# Antibody recognition of aphid translation initiation factor 2D

The surface covered by this antibody Fv spanned helices, strands and loops of eukaryotic translation initiation factor 2D from *Schizaphis graminum*, and mixed nonpolar side chains with charged ones.

Target sequence: MHRTEISVLNTDTKKNLKKKINNIEMTVNNRSGNKKVTLVNNLELYGVDVLKFSKECQHGVAASTTINDIPNAQNRQVQIQGSQVPFVYKLLTDQYKIPAKFIRGHETYIKKQKK

Starting binder: VH: EVQLVQSGPELKKPGASVKVSCKASGYSFTRYLLNWVRQAPGQGLEWMGWIRWAIEQPTYADDFKGRFVFSLDTSVSTAYLQISSLKAEDTAVYYCERAHSTDNWGQGTLVTVSS VL: DIQVTQSPSSLSASVGDRVTITCITSTDKISFANWYQQKPGKVPKLLISGTSRLQPGVPSRFSGSGSGTDFTLTISSLQPEDVATYYCLQDYGYPFTFGQGTKVEIK

In silico complex, binder last:
Amino acid sequence: MHRTEISVLNTDTKKNLKKKINNIEMTVNNRSGNKKVTLVNNLELYGVDVLKFSKECQHGVAASTTINDIPNAQNRQVQIQGSQVPFVYKLLTDQYKIPAKFIRGHETYIKKQKK
Amino acid sequence: EVQLVQSGPELKKPGASVKVSCKASGYSFTRYLLNWVRQAPGQGLEWMGWIRWAIEQPTYADDFKGRFVFSLDTSVSTAYLQISSLKAEDTAVYYCERAHSTDNWGQGTLVTVSS
Amino acid sequence: DIQVTQSPSSLSASVGDRVTITCITSTDKISFANWYQQKPGKVPKLLISGTSRLQPGVPSRFSGSGSGTDFTLTISSLQPEDVATYYCLQDYGYPFTFGQGTKVEIK
């Protein structure tokens, strides 16, 4: 579980209450043969409307999407056909203005693409 | 079930500051994007920007960078809009709005700036 | 910034008329439009999200369509309670942008 701390400070009286939030997670899985899917987790923890996000991905990469319920997580996963990490990362950072430090899976993907 | 309750109307002189509050109840405050929207008398709606409770990083439309500050107080589930160096053209109703799949608007806060 | 232009700025129609409001965006990319209704003295209310998805509790005479840069809100049979100002909002590109509004009145 990867979490990024967000500090909530109540004056200079020094109670530094740190709230940990799970990062947005992007992973690419193999489904069958050469077919891949991109899974995006924890979007709703950041106030992202997954219905809207799913349509944005669908239009942006011309690929089908599915919204999956995740048991006991109280937030949903967006599934996108294909290997779509670069598109998802830019959508999150450029349109949703989510800082990169709250997003996991982009660095791993970029390293895999280098020789 | 979901409510956004804003602070009451304000009458201010040019150069003063104002702080509008938006208290969320009946749901998890951290699970959504909160928009701020302005409507000058007899005019249309104007998107000012948003804040994400989860990461406390506001985003402002270009016309609202500077004198307008969005903030949160976790202890009372409340968002704030602060406007400094008030000008007559800041006279408007200011709304907080829960974005995305469930639409909820605060009742609006009239800020009147006159000499 | 993405510009959003609504037309007409106002209209007057009879009960039962078909009413069409258009929203044109300045981007040449695929975008989405949301439609809000604001009755006199009331807070705005979302009618349609994602160009065409009718919100719960919104009468079926309201519909939305469009793609690319052109988006339309249609009221198939105007009713007295539909007197309001209607706004489109593009929320695909940052920053979000409202159209200037369309005031709908009954003759």

All structures and outcomes here were computed, not measured. H: and L: mark the binder's heavy and light chains, each numbered sequentially; unprefixed residues belong to the target. Each variant was compared with the baseline, the best design up to that point.

## H:arginine 52 to valine, H:threonine 59 to glutamate

Relative to the baseline, these CDR-H2 edits were predicted to strongly disfavor complex formation, leaving no reliable pose. H:Arg52 had hydrogen-bonded to the backbones of Tyr46 and Tyr96 and lain against Tyr46 and Ile98; H:Thr59 had only grazed Lys97. Valine's side chain cannot make those bonds, a plausible cause.

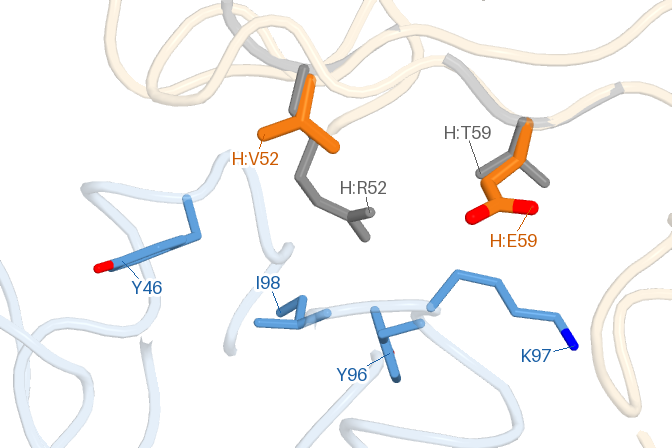
H:Val52 and H:Glu59 overlaid on the earlier pose near Tyr46, Tyr96 and Lys97, with old side chains gray, new ones orange and target residues blue. Each close-up shows one of several predicted models, with close polar atoms joined by dashes; the description keeps to bonds found in a majority of the models.

## L:phenylalanine 32 to tyrosine, L:arginine 53 to tyrosine

Predicted binding was greatly weakened, and the placement became uncertain. L:Phe32 in CDR-L1 had rested on Lys55, Glu56 and His59, and L:Arg53 in CDR-L2 on Leu51. The added hydroxyl or the lost charge could have been responsible.

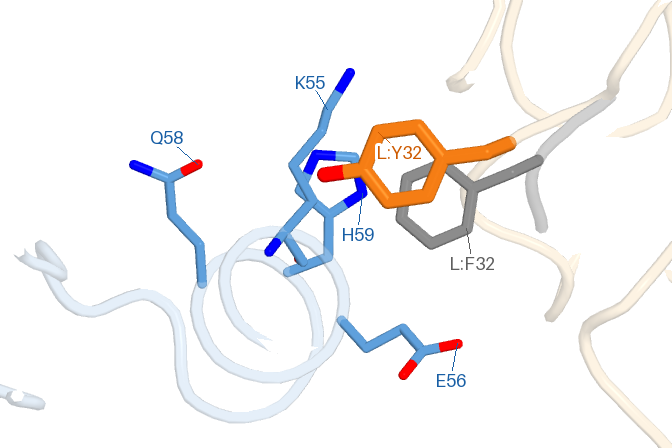
L:Phe32 to tyrosine, overlaid near Lys55, Glu56 and His59.

## H:arginine 31 to lysine, L:arginine 53 to phenylalanine

Modelling gave severely impaired binding and no dependable complex. H:Arg31 in CDR-H1 had touched Leu45 and hydrogen-bonded to the Gln74 backbone. Lysine retained its charge, whereas phenylalanine removed the charge beside Leu51.

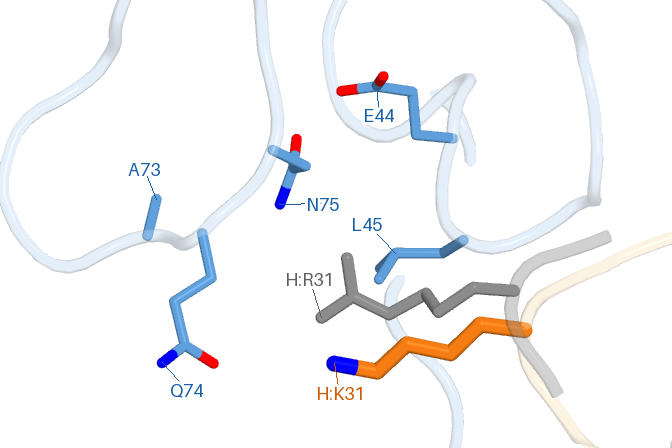
H:Arg31 to lysine, overlaid near Leu45 and Gln74.

## H:arginine 31 to aspartate, L:arginine 53 to asparagine

This pair amounted to a large predicted loss, again without a settled pose. Aspartate put negative charge near Glu44, and asparagine shortened the reach toward Leu51. Every replacement of L:Arg53 had fared badly, though always alongside another edit.

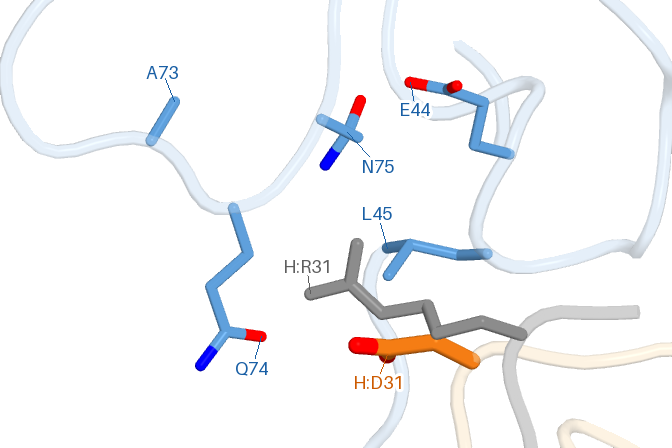
H:Arg31 to aspartate, with Glu44, Leu45 and Gln74.

## H:glutamine 57 to glutamate, L:aspartate 91 to lysine

In the model, these edits seemed to oppose association strongly, and no credible pose emerged. H:Gln57 in CDR-H2 had leaned on Pro99. L:Asp91 in CDR-L3 had contacted Lys52, including through a backbone hydrogen bond, so a lysine there may have been repelled.

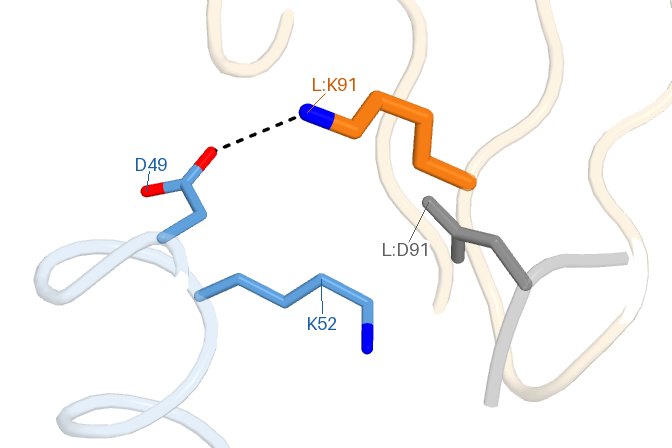
L:Asp91 to lysine, with Asp49 and Lys52.

## H:arginine 31 to glycine, L:glycine 50 to serine

The computed verdict was improved binding, and both edits entered the baseline. H:Gly31 gave up the Gln74 bond and merely brushed Glu44, Leu45 and Gly47. In CDR-L2, L:Ser50 lightly touched Lys52 and Lys55, where glycine had grazed only Lys55. Elsewhere, H:Glu56 settled against Val8 and H:Thr59 against Lys97. The arginine was evidently dispensable, and the gain may have come from better seating of CDR-H2.

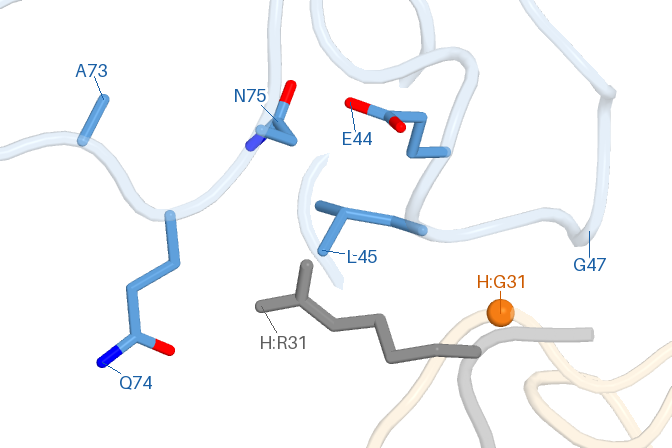
H:Arg31 to glycine, with Glu44, Leu45, Gly47 and Gln74.

## H:glycine 31 to tyrosine, H:arginine 52 to serine

The model returned much poorer binding and no trustworthy pose. Serine was probably too short to bridge the Tyr46 and Tyr96 backbones, while tyrosine added bulk where glycine had skimmed Glu44, Leu45 and Gly47.

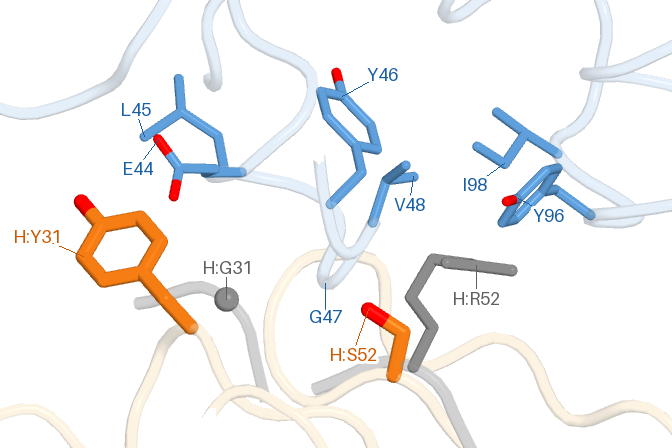
H:Ser52 and H:Tyr31 overlaid near Leu45, Tyr46 and Tyr96.

## H:leucine 33 to phenylalanine, L:glycine 93 to serine

These edits were a major setback for predicted binding, leaving the pose unresolved. H:Leu33 in CDR-H1 had scarcely met Gly47, and L:Gly93 in CDR-L3 had scarcely met Gln95. Such faint contacts did not explain the result.

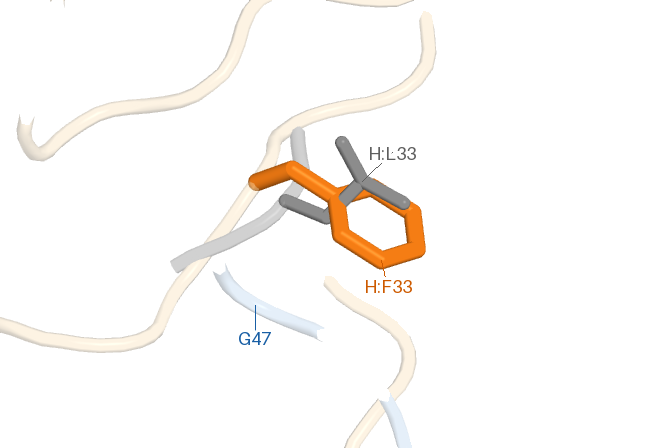
H:Leu33 to phenylalanine, overlaid near Gly47.

## H:glutamate 56 to valine, L:phenylalanine 32 to asparagine

Against the baseline, complex formation was predicted to be far less favorable, with no convincing pose. H:Glu56 in CDR-H2 had lain on Val8, and L:Phe32 on Lys55 and Glu56. Both replacements were smaller and may have left those surfaces uncovered.

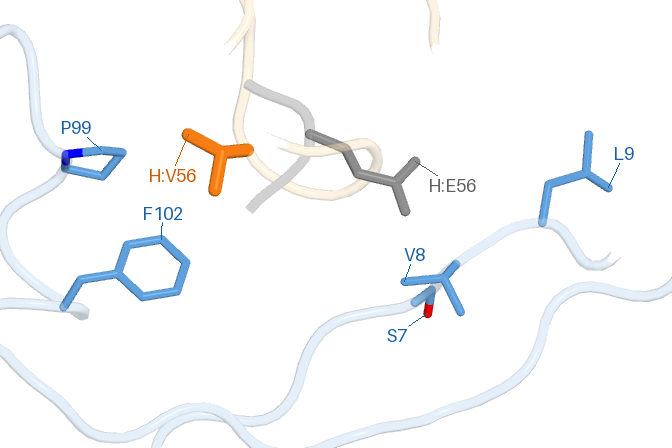
H:Glu56 to valine, overlaid near Val8, Pro99 and Phe102.

## H:isoleucine 55 to phenylalanine, L:glycine 93 to asparagine

Computed binding fell sharply, and no firm placement was found. H:Ile55 in CDR-H2 had nestled among Ile21, Tyr46 and Phe102, where a rigid ring might fit poorly. Alternatively, the loop beside Gln95 may have needed glycine's flexibility.

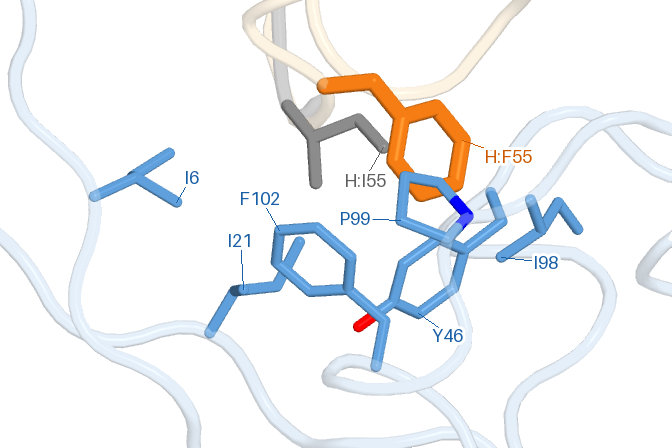
H:Ile55 to phenylalanine, overlaid near Ile21, Tyr46 and Phe102.

## H:isoleucine 55 to leucine, L:phenylalanine 32 to tyrosine

The prediction was heavily impaired binding, without a reliable complex. Both edits were conservative: one moved a branch point beside Ile21, Tyr46 and Phe102, and the other again added a hydroxyl near Lys55 and Glu56.

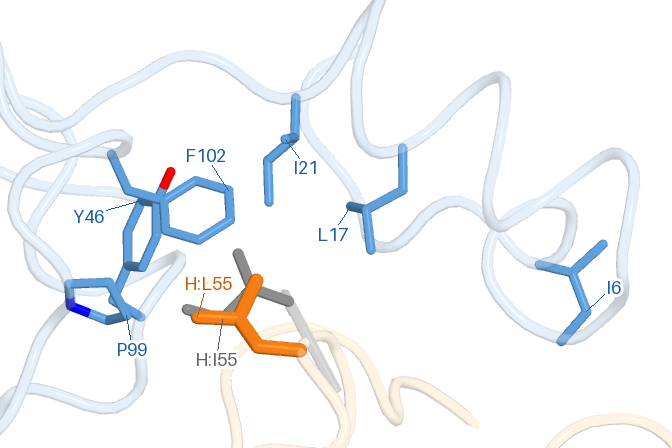
H:Ile55 to leucine, with Ile21, Tyr46 and Phe102.

## H:isoleucine 55 to leucine, L:phenylalanine 32 to isoleucine

This combination counted as a plain loss in predicted binding. H:Leu55 kept isoleucine's partners and added Ile6, but L:Ile32 only grazed Lys55, Glu56 and His59. Packing also disappeared between H:Arg52 and Ile98, H:Gln57 and Pro99, and H:Thr59 and Lys97. Because the preceding variant shared H:Leu55, the comparison suggested that L:32 tolerated isoleucine better than tyrosine.

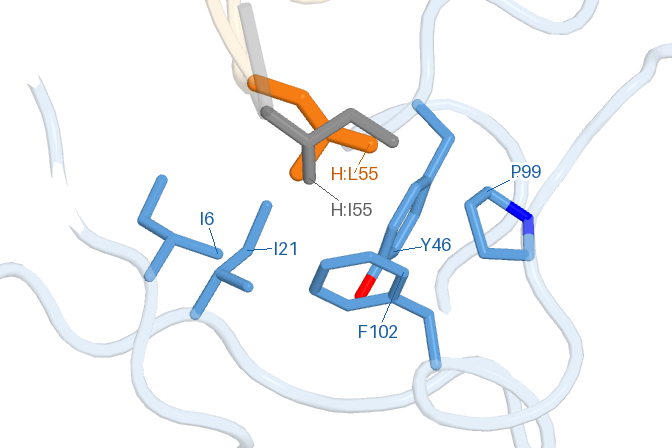
H:Ile55 to leucine, with Ile6, Ile21, Tyr46 and Phe102.

## H:isoleucine 55 to methionine, L:isoleucine 30 to histidine

As modelled, these edits appeared to disfavor the complex. H:Met55 kept Tyr46 and Phe102 but traded Ile21 for Ile98 and Pro99. In CDR-L1, L:His30 barely reached His59, which isoleucine had pressed against.

The pose shifted. L:Asp91 exchanged its backbone bond to Lys52 for a salt bridge, and L:Tyr94 gained a backbone-to-backbone bond with Gln95. However, H:Glu56 left Val8 and the framework residue H:Asp73 lost its hydrogen bond to Thr11, losses that may have outweighed the gains.

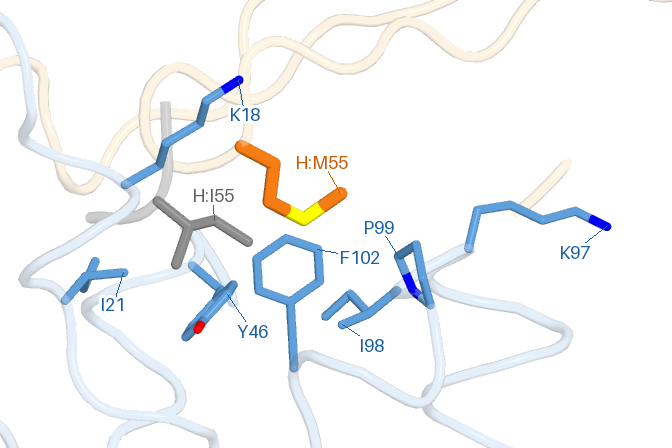
H:Ile55 to methionine, with Ile21, Tyr46, Ile98, Pro99 and Phe102.

## H:arginine 52 to serine, L:tyrosine 94 to leucine

The calculation indicated far weaker binding and no definite pose. Serine again removed the arginine that bonded to Tyr46 and Tyr96. In CDR-L3, leucine could in principle preserve the backbone bond to Gln95, but lacked the ring that had covered Lys97.

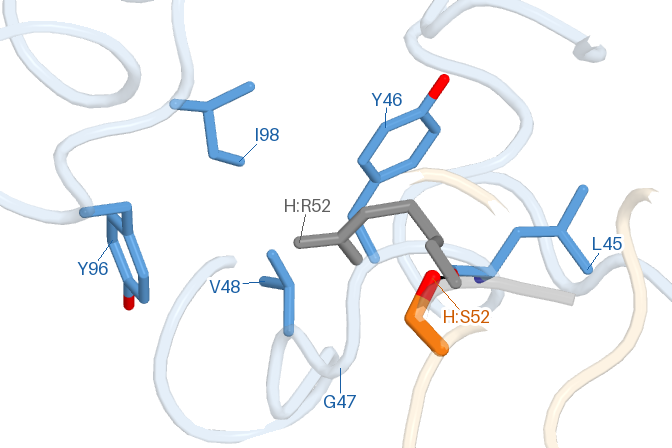
H:Arg52 to serine, with Tyr46, Tyr96 and Ile98.

## H:glycine 31 to aspartate, H:isoleucine 55 to histidine

Modelled binding was drastically reduced, and the placement was unreliable. Aspartate again approached the like-charged Glu44, while histidine brought a polar ring to Ile21, Tyr46 and Phe102. Either mismatch could have contributed.

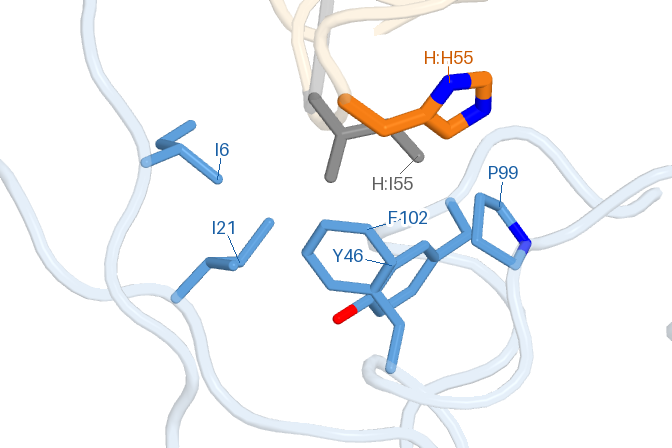
H:Ile55 to histidine, overlaid near Ile21, Tyr46 and Phe102.

## H:serine 28 to asparagine, L:phenylalanine 96 to glutamine

These edits came out as a predicted gain, and both were kept. Neither original residue had steadily contacted the target. H:Asn28 in CDR-H1 now just reached Gln74, while L:Gln96 in CDR-L3 still made no stable contact.

Elsewhere, H:His100 in CDR-H3 gained a hydrogen bond to the Gly47 backbone, L:Phe32 closed onto Lys52, and L:Asp91 replaced its backbone bond to Lys52 with a salt bridge. The benefit was probably indirect and could not be assigned to either edit.

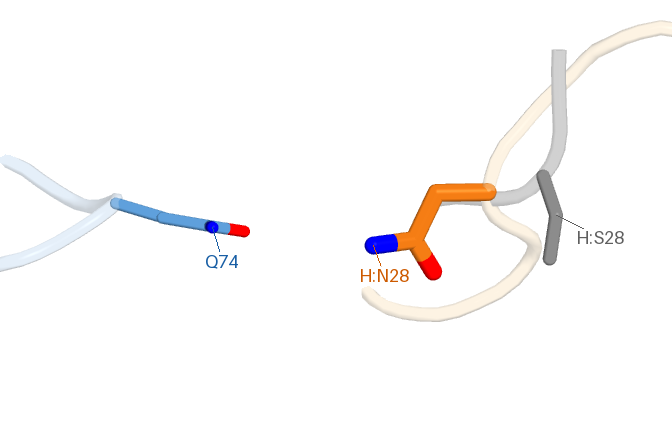
H:Ser28 to asparagine, with Gln74.

## The resulting design

The best design carried H:Asn28, H:Gly31, L:Ser50 and L:Gln96. It was predicted to bind far better than the starting antibody, with a confidently modelled interface.

Final binder: VH: EVQLVQSGPELKKPGASVKVSCKASGYNFTGYLLNWVRQAPGQGLEWMGWIRWAIEQPTYADDFKGRFVFSLDTSVSTAYLQISSLKAEDTAVYYCERAHSTDNWGQGTLVTVSS VL: DIQVTQSPSSLSASVGDRVTITCITSTDKISFANWYQQKPGKVPKLLISSTSRLQPGVPSRFSGSGSGTDFTLTISSLQPEDVATYYCLQDYGYPQTFGQGTKVEIK

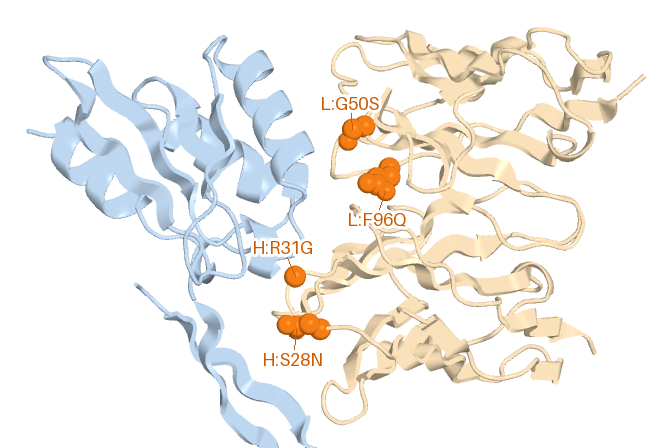
The final complex, with the target pale blue, the binder pale orange and the changed side chains as orange spheres.

## What this target wants from a binder

Since edits came in pairs, individual preferences remained inferences. The predictions favored a long hydrogen-bond donor, arginine, at H:52 for the Tyr46 and Tyr96 backbones, and a branched nonpolar isoleucine at H:55 against Ile6, Ile21, Tyr46 and Phe102. Aromatic rings at H:Trp50 and L:Tyr94 covered Lys97, while H:His100 engaged Gly47, Val48 and Asp49. H:Glu56, H:Gln57, H:Thr59 and H:Asp73 added contacts with Val8, Pro99, Lys97 and Thr11, respectively.

On the light chain, the models favored phenylalanine at L:32 across Lys52, Lys55 and Glu56, together with complementary charges: L:Asp91 for Lys52 and L:Arg53 for Asp49.

The predictions argued against shortening H:52, replacing H:Ile55, placing polar groups at L:32, removing or reversing those paired charges, putting an acid or a ring at H:31, and enlarging H:Leu33 or L:Gly93. Both predicted gains came from edits at the margins that left the central residues in place.